Researcher: A binder for this site on Heat-shock protein 15 has to cover exposed leucine and valine side chains while accommodating the backbone groups and charges around them. Our starting binder is a nanobody, with each chain numbered sequentially rather than by an antibody scheme.

Target: MAEMRIDKWLWAARFFKTRALASKACELGRIESNGQRAKAAREVRVGDMLRVKNEAGDFHVEVLLLSEVRGPAAVAQTLYRETEESQQARLKAAEERKEMMRMGAVTEGRPSKRDRQELKRLRGRIHRF

Starting binder: QVQLVESGGGLVQAGDSLRLSCAASGRTSSVAGMGWFRQAPGKERERVASINLDTGYTDYADSVKGRFTISRDNAKRTLYLQMNTLKPEDTAVYYCAALENPRWSYWGQGTQVTVSS

Co-folded model of the target and the binder:
Amino acid sequence: MAEMRIDKWLWAARFFKTRALASKACELGRIESNGQRAKAAREVRVGDMLRVKNEAGDFHVEVLLLSEVRGPAAVAQTLYRETEESQQARLKAAEERKEMMRMGAVTEGRPSKRDRQELKRLRGRIHRF
Amino acid sequence: QVQLVESGGGLVQAGDSLRLSCAASGRTSSVAGMGWFRQAPGKERERVASINLDTGYTDYADSVKGRFTISRDNAKRTLYLQMNTLKPEDTAVYYCAALENPRWSYWGQGTQVTVSS
Repeated sequence: MAEMRIDKWLWAARFFKTRALASKACELGRIESNGQRAKAAREVRVGDMLRVKNEAGDFHVEVLLLSEVRGPAAVAQTLYRETEESQQARLKAAEERKEMMRMGAVTEGRPSKRDRQELKRLRGRIHRF
Repeated sequence: QVQLVESGGGLVQAGDSLRLSCAASGRTSSVAGMGWFRQAPGKERERVASINLDTGYTDYADSVKGRFTISRDNAKRTLYLQMNTLKPEDTAVYYCAALENPRWSYWGQGTQVTVSS
């Protein structure tokens, strides 16, 4: 079998929508393998511990299986196991975002575009003592 | 819900070959991967080889690359490990395991492989 590149595996595992995006993430230092920054061509092995940063969060995963094919989400999830610590941190961050959005609401209904722009303007004035 | 039974272990000389078999039975529809692990006395269990049952992609530990080959026979629901050019360092109990995401949830009882120098 040919060596499995980490950018291809990341795409197959659905951490990135395209292989080009996975490769760019490696280039930008958003991917670590076994504690080391990983280039796009880095070989991935079963048992590797990866840190993957994407728009959805900061994932710490163990590689369980290799694939050069991008299947549906359920199949992609069989390729890795996210650590418990990683899951908890993402859940906590999601709850914090949800609480901040709830605290930021100024009306009982959906605010209009004008209302949101007015809130931003008021915040700017407060910030500029 | 999955039973795994290994066979084919034994005592051999360095340089010899052995073929291990693992018969799978039960409800295997949720199994995404299979693999061989080994444990030498006083050491932690280590992965030897694995296969993604959806794609056929295989992976090997560095210590066995080029010498060991994992394969399967879907009709017989059997996993194999062909072990060539055996070394005393390969002496261990070899286990077949099945991955039911996200864990290696099913394990056989193991088969002993002993390689004398």

How do they meet?

Modeller: The binder's CDR2 lies along the target's loop around Leu66, CDR1 touches target Thr78, and CDR3 reaches target Leu64, Leu65 and Arg81. Framework residues face target Arg45 and Val46. All structures and outcomes here are computed predictions, and real binding may differ.

Researcher: With that as the reference, what do Y57D, T58R and D59N in CDR2 do alongside W104F in CDR3?

Modeller: The design ranks far worse, with no reliable pose. Binder Tyr57 and Asp59 both cover target Leu66 in the reference, while the other two positions hardly make contact. Losing the aromatic cover may matter, but no substitution is isolated.

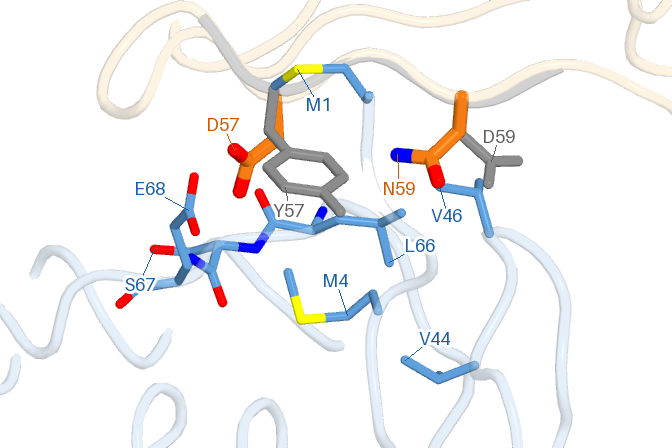
Y57D and D59N overlaid on the reference pose near target Met4, Val46 and Leu66, with old side chains gray, new ones orange and target residues blue. Only one of the repeated predictions is pictured each time, with dashes for its possible hydrogen bonds; the description keeps to bonds found in a majority of the models.

Researcher: What about D59Y with L99I in CDR3?

Modeller: The pair is predicted to impair binding greatly. Binder Asp59 normally rests against target Val46 and Leu66, and binder Leu99 against target Leu64 and Leu65. The new shapes may fit poorly, though the complex is too uncertain to show how.

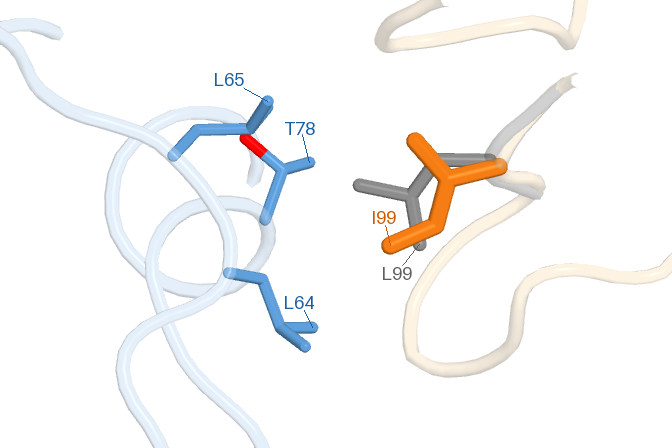
L99I overlaid on the reference pose beside target Leu64, Leu65 and Thr78.

Researcher: And T55S alone, in CDR2?

Modeller: It ranks better and becomes the reference. Binder Thr55 only grazes target Leu66 and Ser67, whereas serine hydrogen-bonds to the Leu66 backbone and sits against Ser67. That closer engagement plausibly explains the gain.

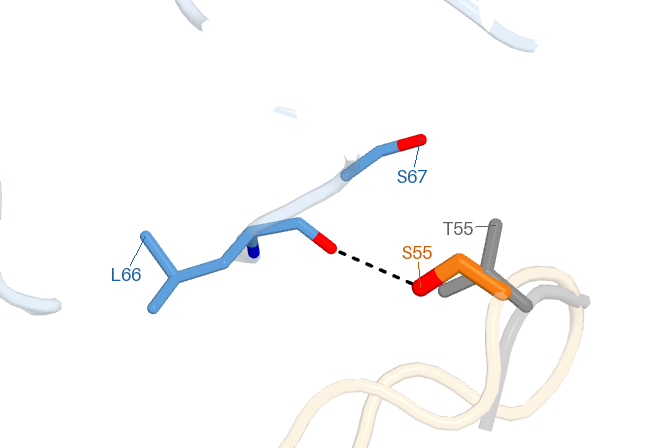
T55S beside target Leu66 and Ser67.

Researcher: How do S50F and D59K fare in the same CDR?

Modeller: Far worse than the reference, and the binder cannot be placed confidently. Its Ser50 originally brushes target Val46, and its Asp59 touches target Arg45. Phenylalanine could crowd the valine, and lysine could repel the arginine.

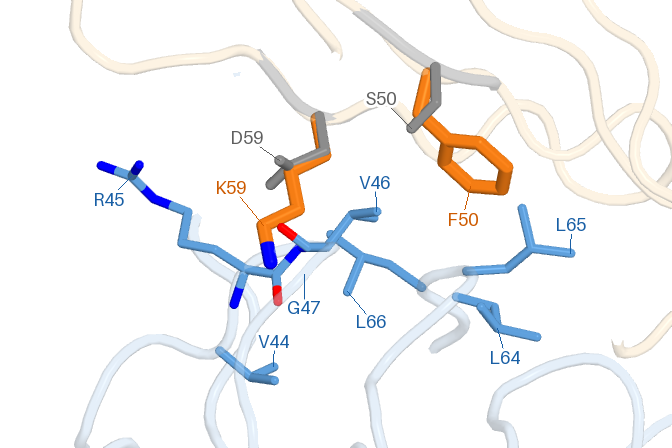
S50F and D59K overlaid on the reference pose near target Arg45, Val46 and Leu66.

Researcher: What happens with S55A and L99P?

Modeller: Predicted binding is greatly impaired, and no dependable pose emerges. Alanine lacks the hydroxyl that bonds to target Leu66, while proline restricts the backbone and replaces the leucine covering target Leu64 and Leu65. Either could contribute.

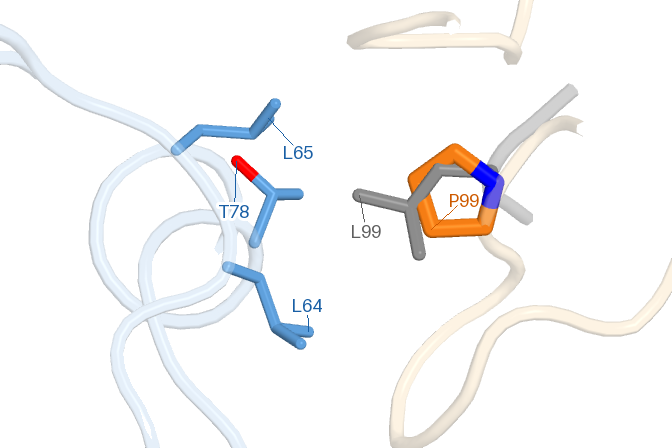
L99P with target Leu64, Leu65 and Thr78.

Researcher: Suppose all three CDRs change, with A32Q, N52Y, Y57H and N101Y?

Modeller: That design ranks far worse. In the reference, binder Ala32 and Asn101 touch target Thr78, binder Asn52 bonds to the target's Leu66 backbone, and binder Tyr57 to target Glu68. Three side chains grow, so crowding is possible, but the new contacts are unresolved.

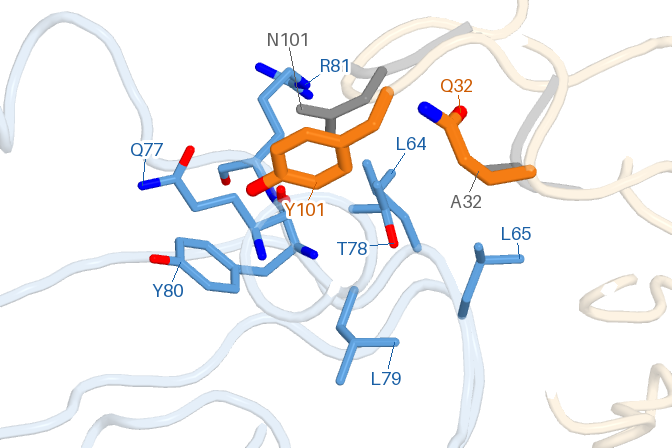
A32Q and N101Y overlaid on the reference pose around target Leu65, Thr78 and Arg81.

Researcher: And A32Y with G33L, within CDR1?

Modeller: These also rank far worse, leaving the pose uncertain. Binder Ala32 meets target Thr78, and binder Gly33 skims target Leu65. There may be too little room for two large replacements.

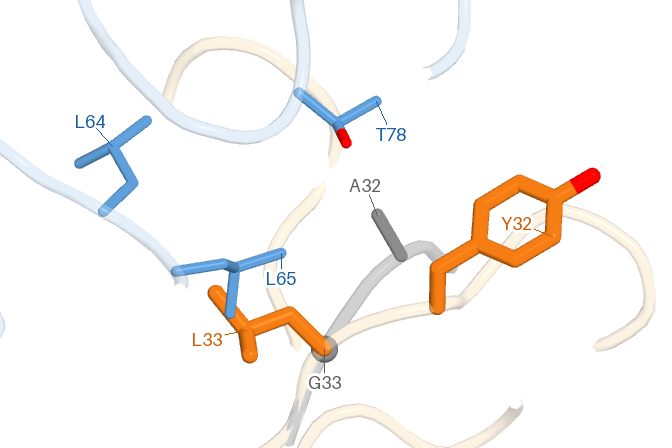
A32Y and G33L overlaid on the reference pose near target Leu64, Leu65 and Thr78.

Researcher: What of A32P with P102G in CDR3?

Modeller: The pair is predicted to improve binding, and both join Ser55 in the reference. Binder Pro32 keeps the contact with target Thr78 and adds Leu65. Binder Gly102 largely gives up proline's contact with target Arg81, and binder Asn101 leaves target Thr78. A compact nonpolar ring in CDR1 may outweigh those losses, but the two effects cannot be separated.

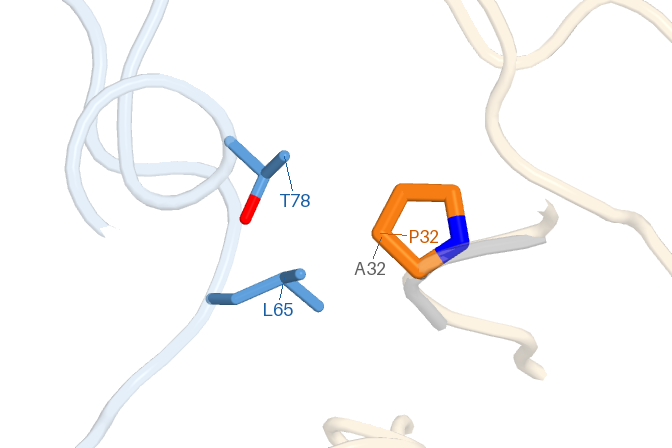
A32P beside target Leu65 and Thr78.

Researcher: What does D54E do in CDR2?

Modeller: It ranks about the same, so the reference keeps Asp54. Either acid only grazes target Val75, suggesting that the extra length finds nothing useful.

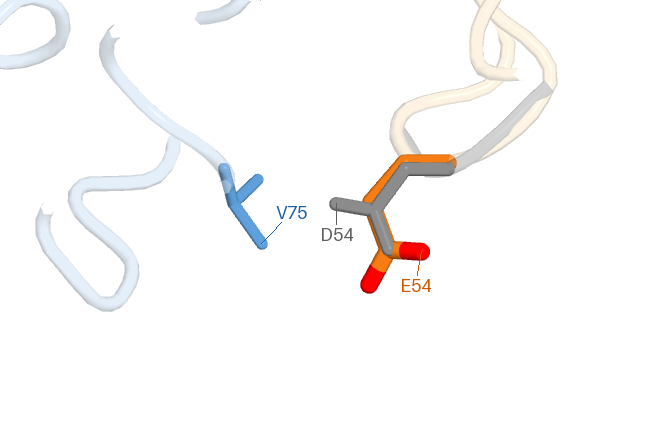
D54E near target Val75.

Researcher: How about S55V, Y57I, E100Y and G102H?

Modeller: This design ranks better, and all four substitutions carry forward. Binder Val55 trades serine's hydrogen bond for packing against target Ser67 and Val69. Binder Ile57 loses tyrosine's contacts with target Met1 and Ala2, keeps Met4, Leu66 and Glu68, and adds Ser67.

In CDR3, His102 hydrogen-bonds to the backbone of target Gln77 and Tyr80 and leans on Arg81, where glycine offered little. Binder position 100 makes no steady contact before or after, while binder Asp59 gains a bond to the target's Val46 backbone. The packing and new bonds may share the credit.

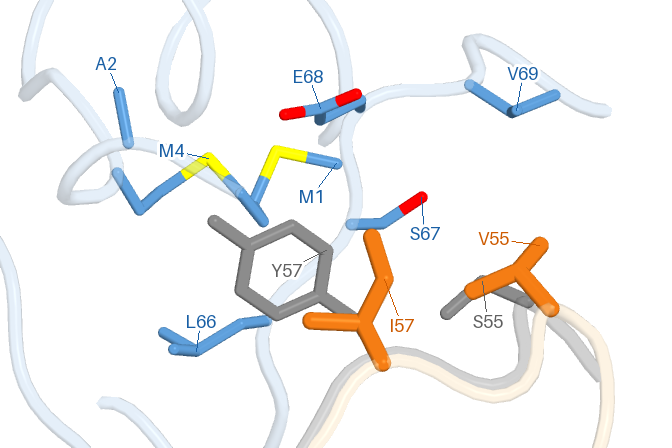
S55V and Y57I among target Met4, Leu66, Ser67, Glu68 and Val69.

Researcher: What follows from P32H and W104E?

Modeller: A far worse ranking, without a trustworthy pose. Histidine may be too bulky where binder Pro32 meets target Thr78. Binder Trp104 scarcely touches target Leu64, so the contacts say little about its part.

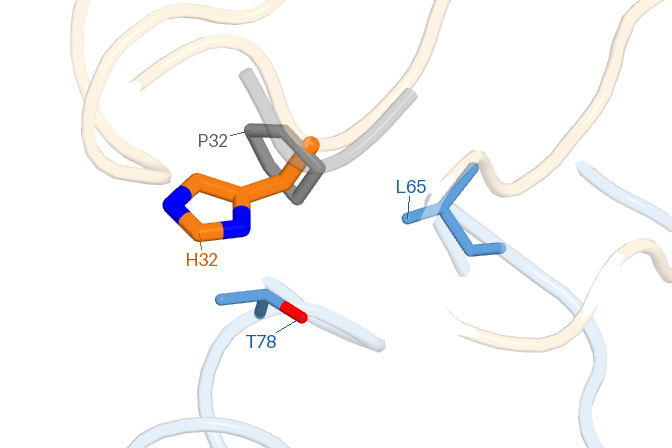
P32H overlaid on the reference pose beside target Leu65 and Thr78.

Researcher: And N52M by itself?

Modeller: This one substitution is predicted to impair binding severely. Binder Asn52 lies against target Leu65 and hydrogen-bonds to the Leu66 backbone; with methionine, no convincing arrangement appears. I infer that the position needs a short polar side chain, despite the leucines nearby.

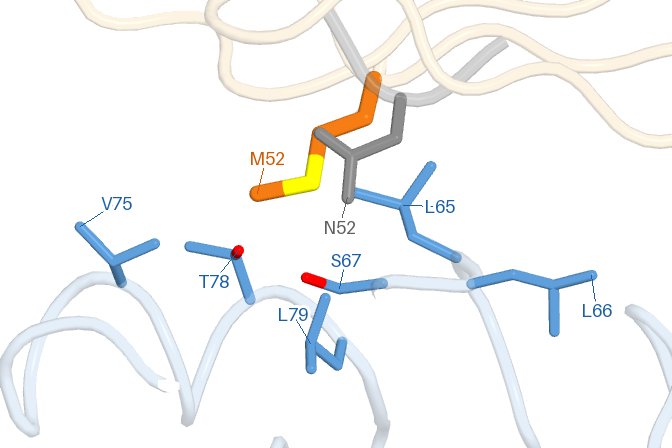
N52M with target Leu65, Leu66 and Ser67.

Researcher: What about I57R, D59F, H102N and R103L?

Modeller: Together they rank far worse, and the binder's placement is unclear. Phenylalanine cannot keep the salt bridge that binder Asp59 now makes with target Arg45, and the contacts of binder Ile57 and His102 are at risk. Removing binder Arg103 could ease repulsion from target Arg81, but any benefit is hidden.

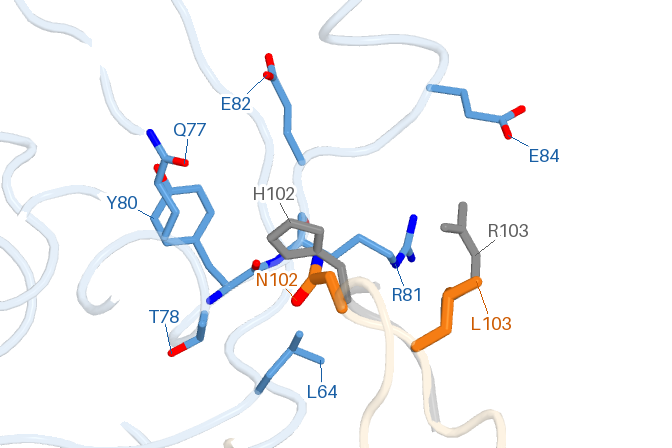
H102N and R103L overlaid on the reference pose near target Gln77, Tyr80 and Arg81.

Researcher: How does the combination of P32E, N52Y, D59K and L99V compare?

Modeller: It ranks far worse, with no credible pose. It replaces the binder's backbone-bonding Asn52, reverses the charge facing target Arg45, and alters the side chains on target Thr78, Leu64 and Leu65. Any of these could be costly.

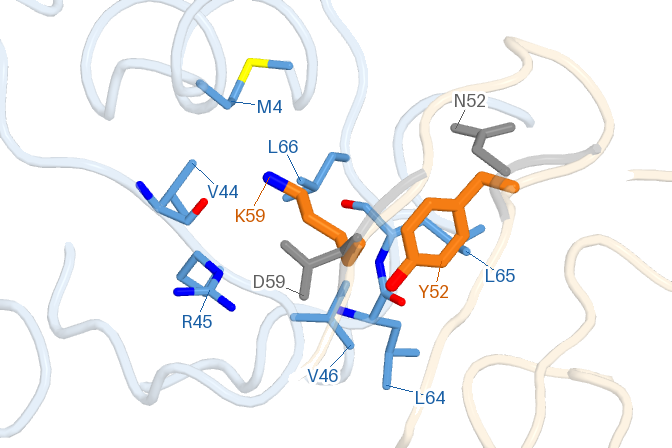
N52Y and D59K overlaid on the reference pose near target Arg45, Val46, Leu65 and Leu66.

Researcher: And S50D on its own?

Modeller: Binding is predicted to be greatly impaired. Binder Asp50 presses against target Val46, which serine only brushes. The likely cost is forcing a larger, charged group against a nonpolar surface that cannot replace its water.

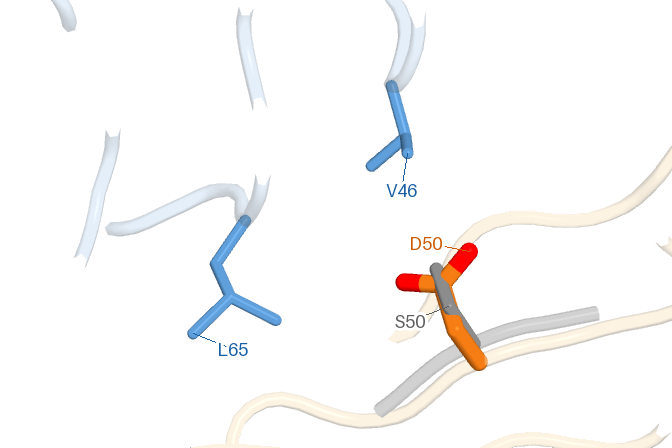
S50D beside target Val46 and Leu65.

Researcher: What does P32G do?

Modeller: It ranks worse, so proline stays. Glycine loses the contact with target Thr78 and only skims Leu65. Lost packing, perhaps with a looser CDR1, would explain the decline.

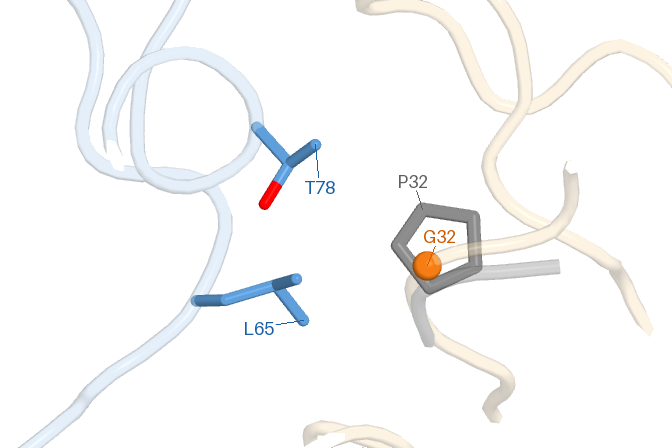
P32G beside target Leu65 and Thr78.

Researcher: Which design is best overall?

Modeller: The one carrying A32P, T55V, Y57I, E100Y and P102H relative to the start. It ranks far better than the starting binder, and its interface is confidently predicted.

Final binder: QVQLVESGGGLVQAGDSLRLSCAASGRTSSVPGMGWFRQAPGKERERVASINLDVGITDYADSVKGRFTISRDNAKRTLYLQMNTLKPEDTAVYYCAALYNHRWSYWGQGTQVTVSS

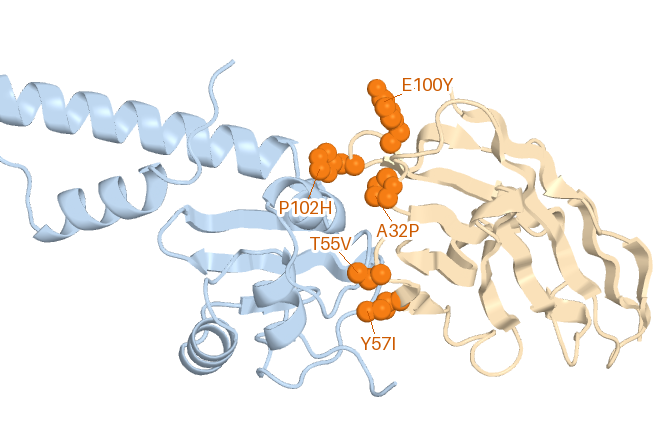
The final complex, with the target pale blue, the binder pale orange and side chains that differ from the start as orange spheres.

Researcher: So what does this target want from a binder?

Modeller: The predictions favor nonpolar packing combined with hydrogen bonds to the target's backbone. Single substitutions give the clearest evidence: the binder does better with Asn52 bonding to target Leu66, a small neutral Ser50 beside target Val46, and a compact Pro32 against target Thr78.

Combined substitutions support, less directly, aliphatic binder residues Val55, Ile57 and Leu99 along the target's Leu64 to Val69 loop, although serine also suits position 55. They likewise favor an acidic binder Asp59 facing target Arg45, and binder His102 reaching the backbone of target Gln77 and Tyr80.

In the binder, the predictions argue against methionine at 52, aspartate at 50 and glycine at 32. More tentatively, they disfavor large side chains at 32 or 50, and replacing Asp59 or Leu99.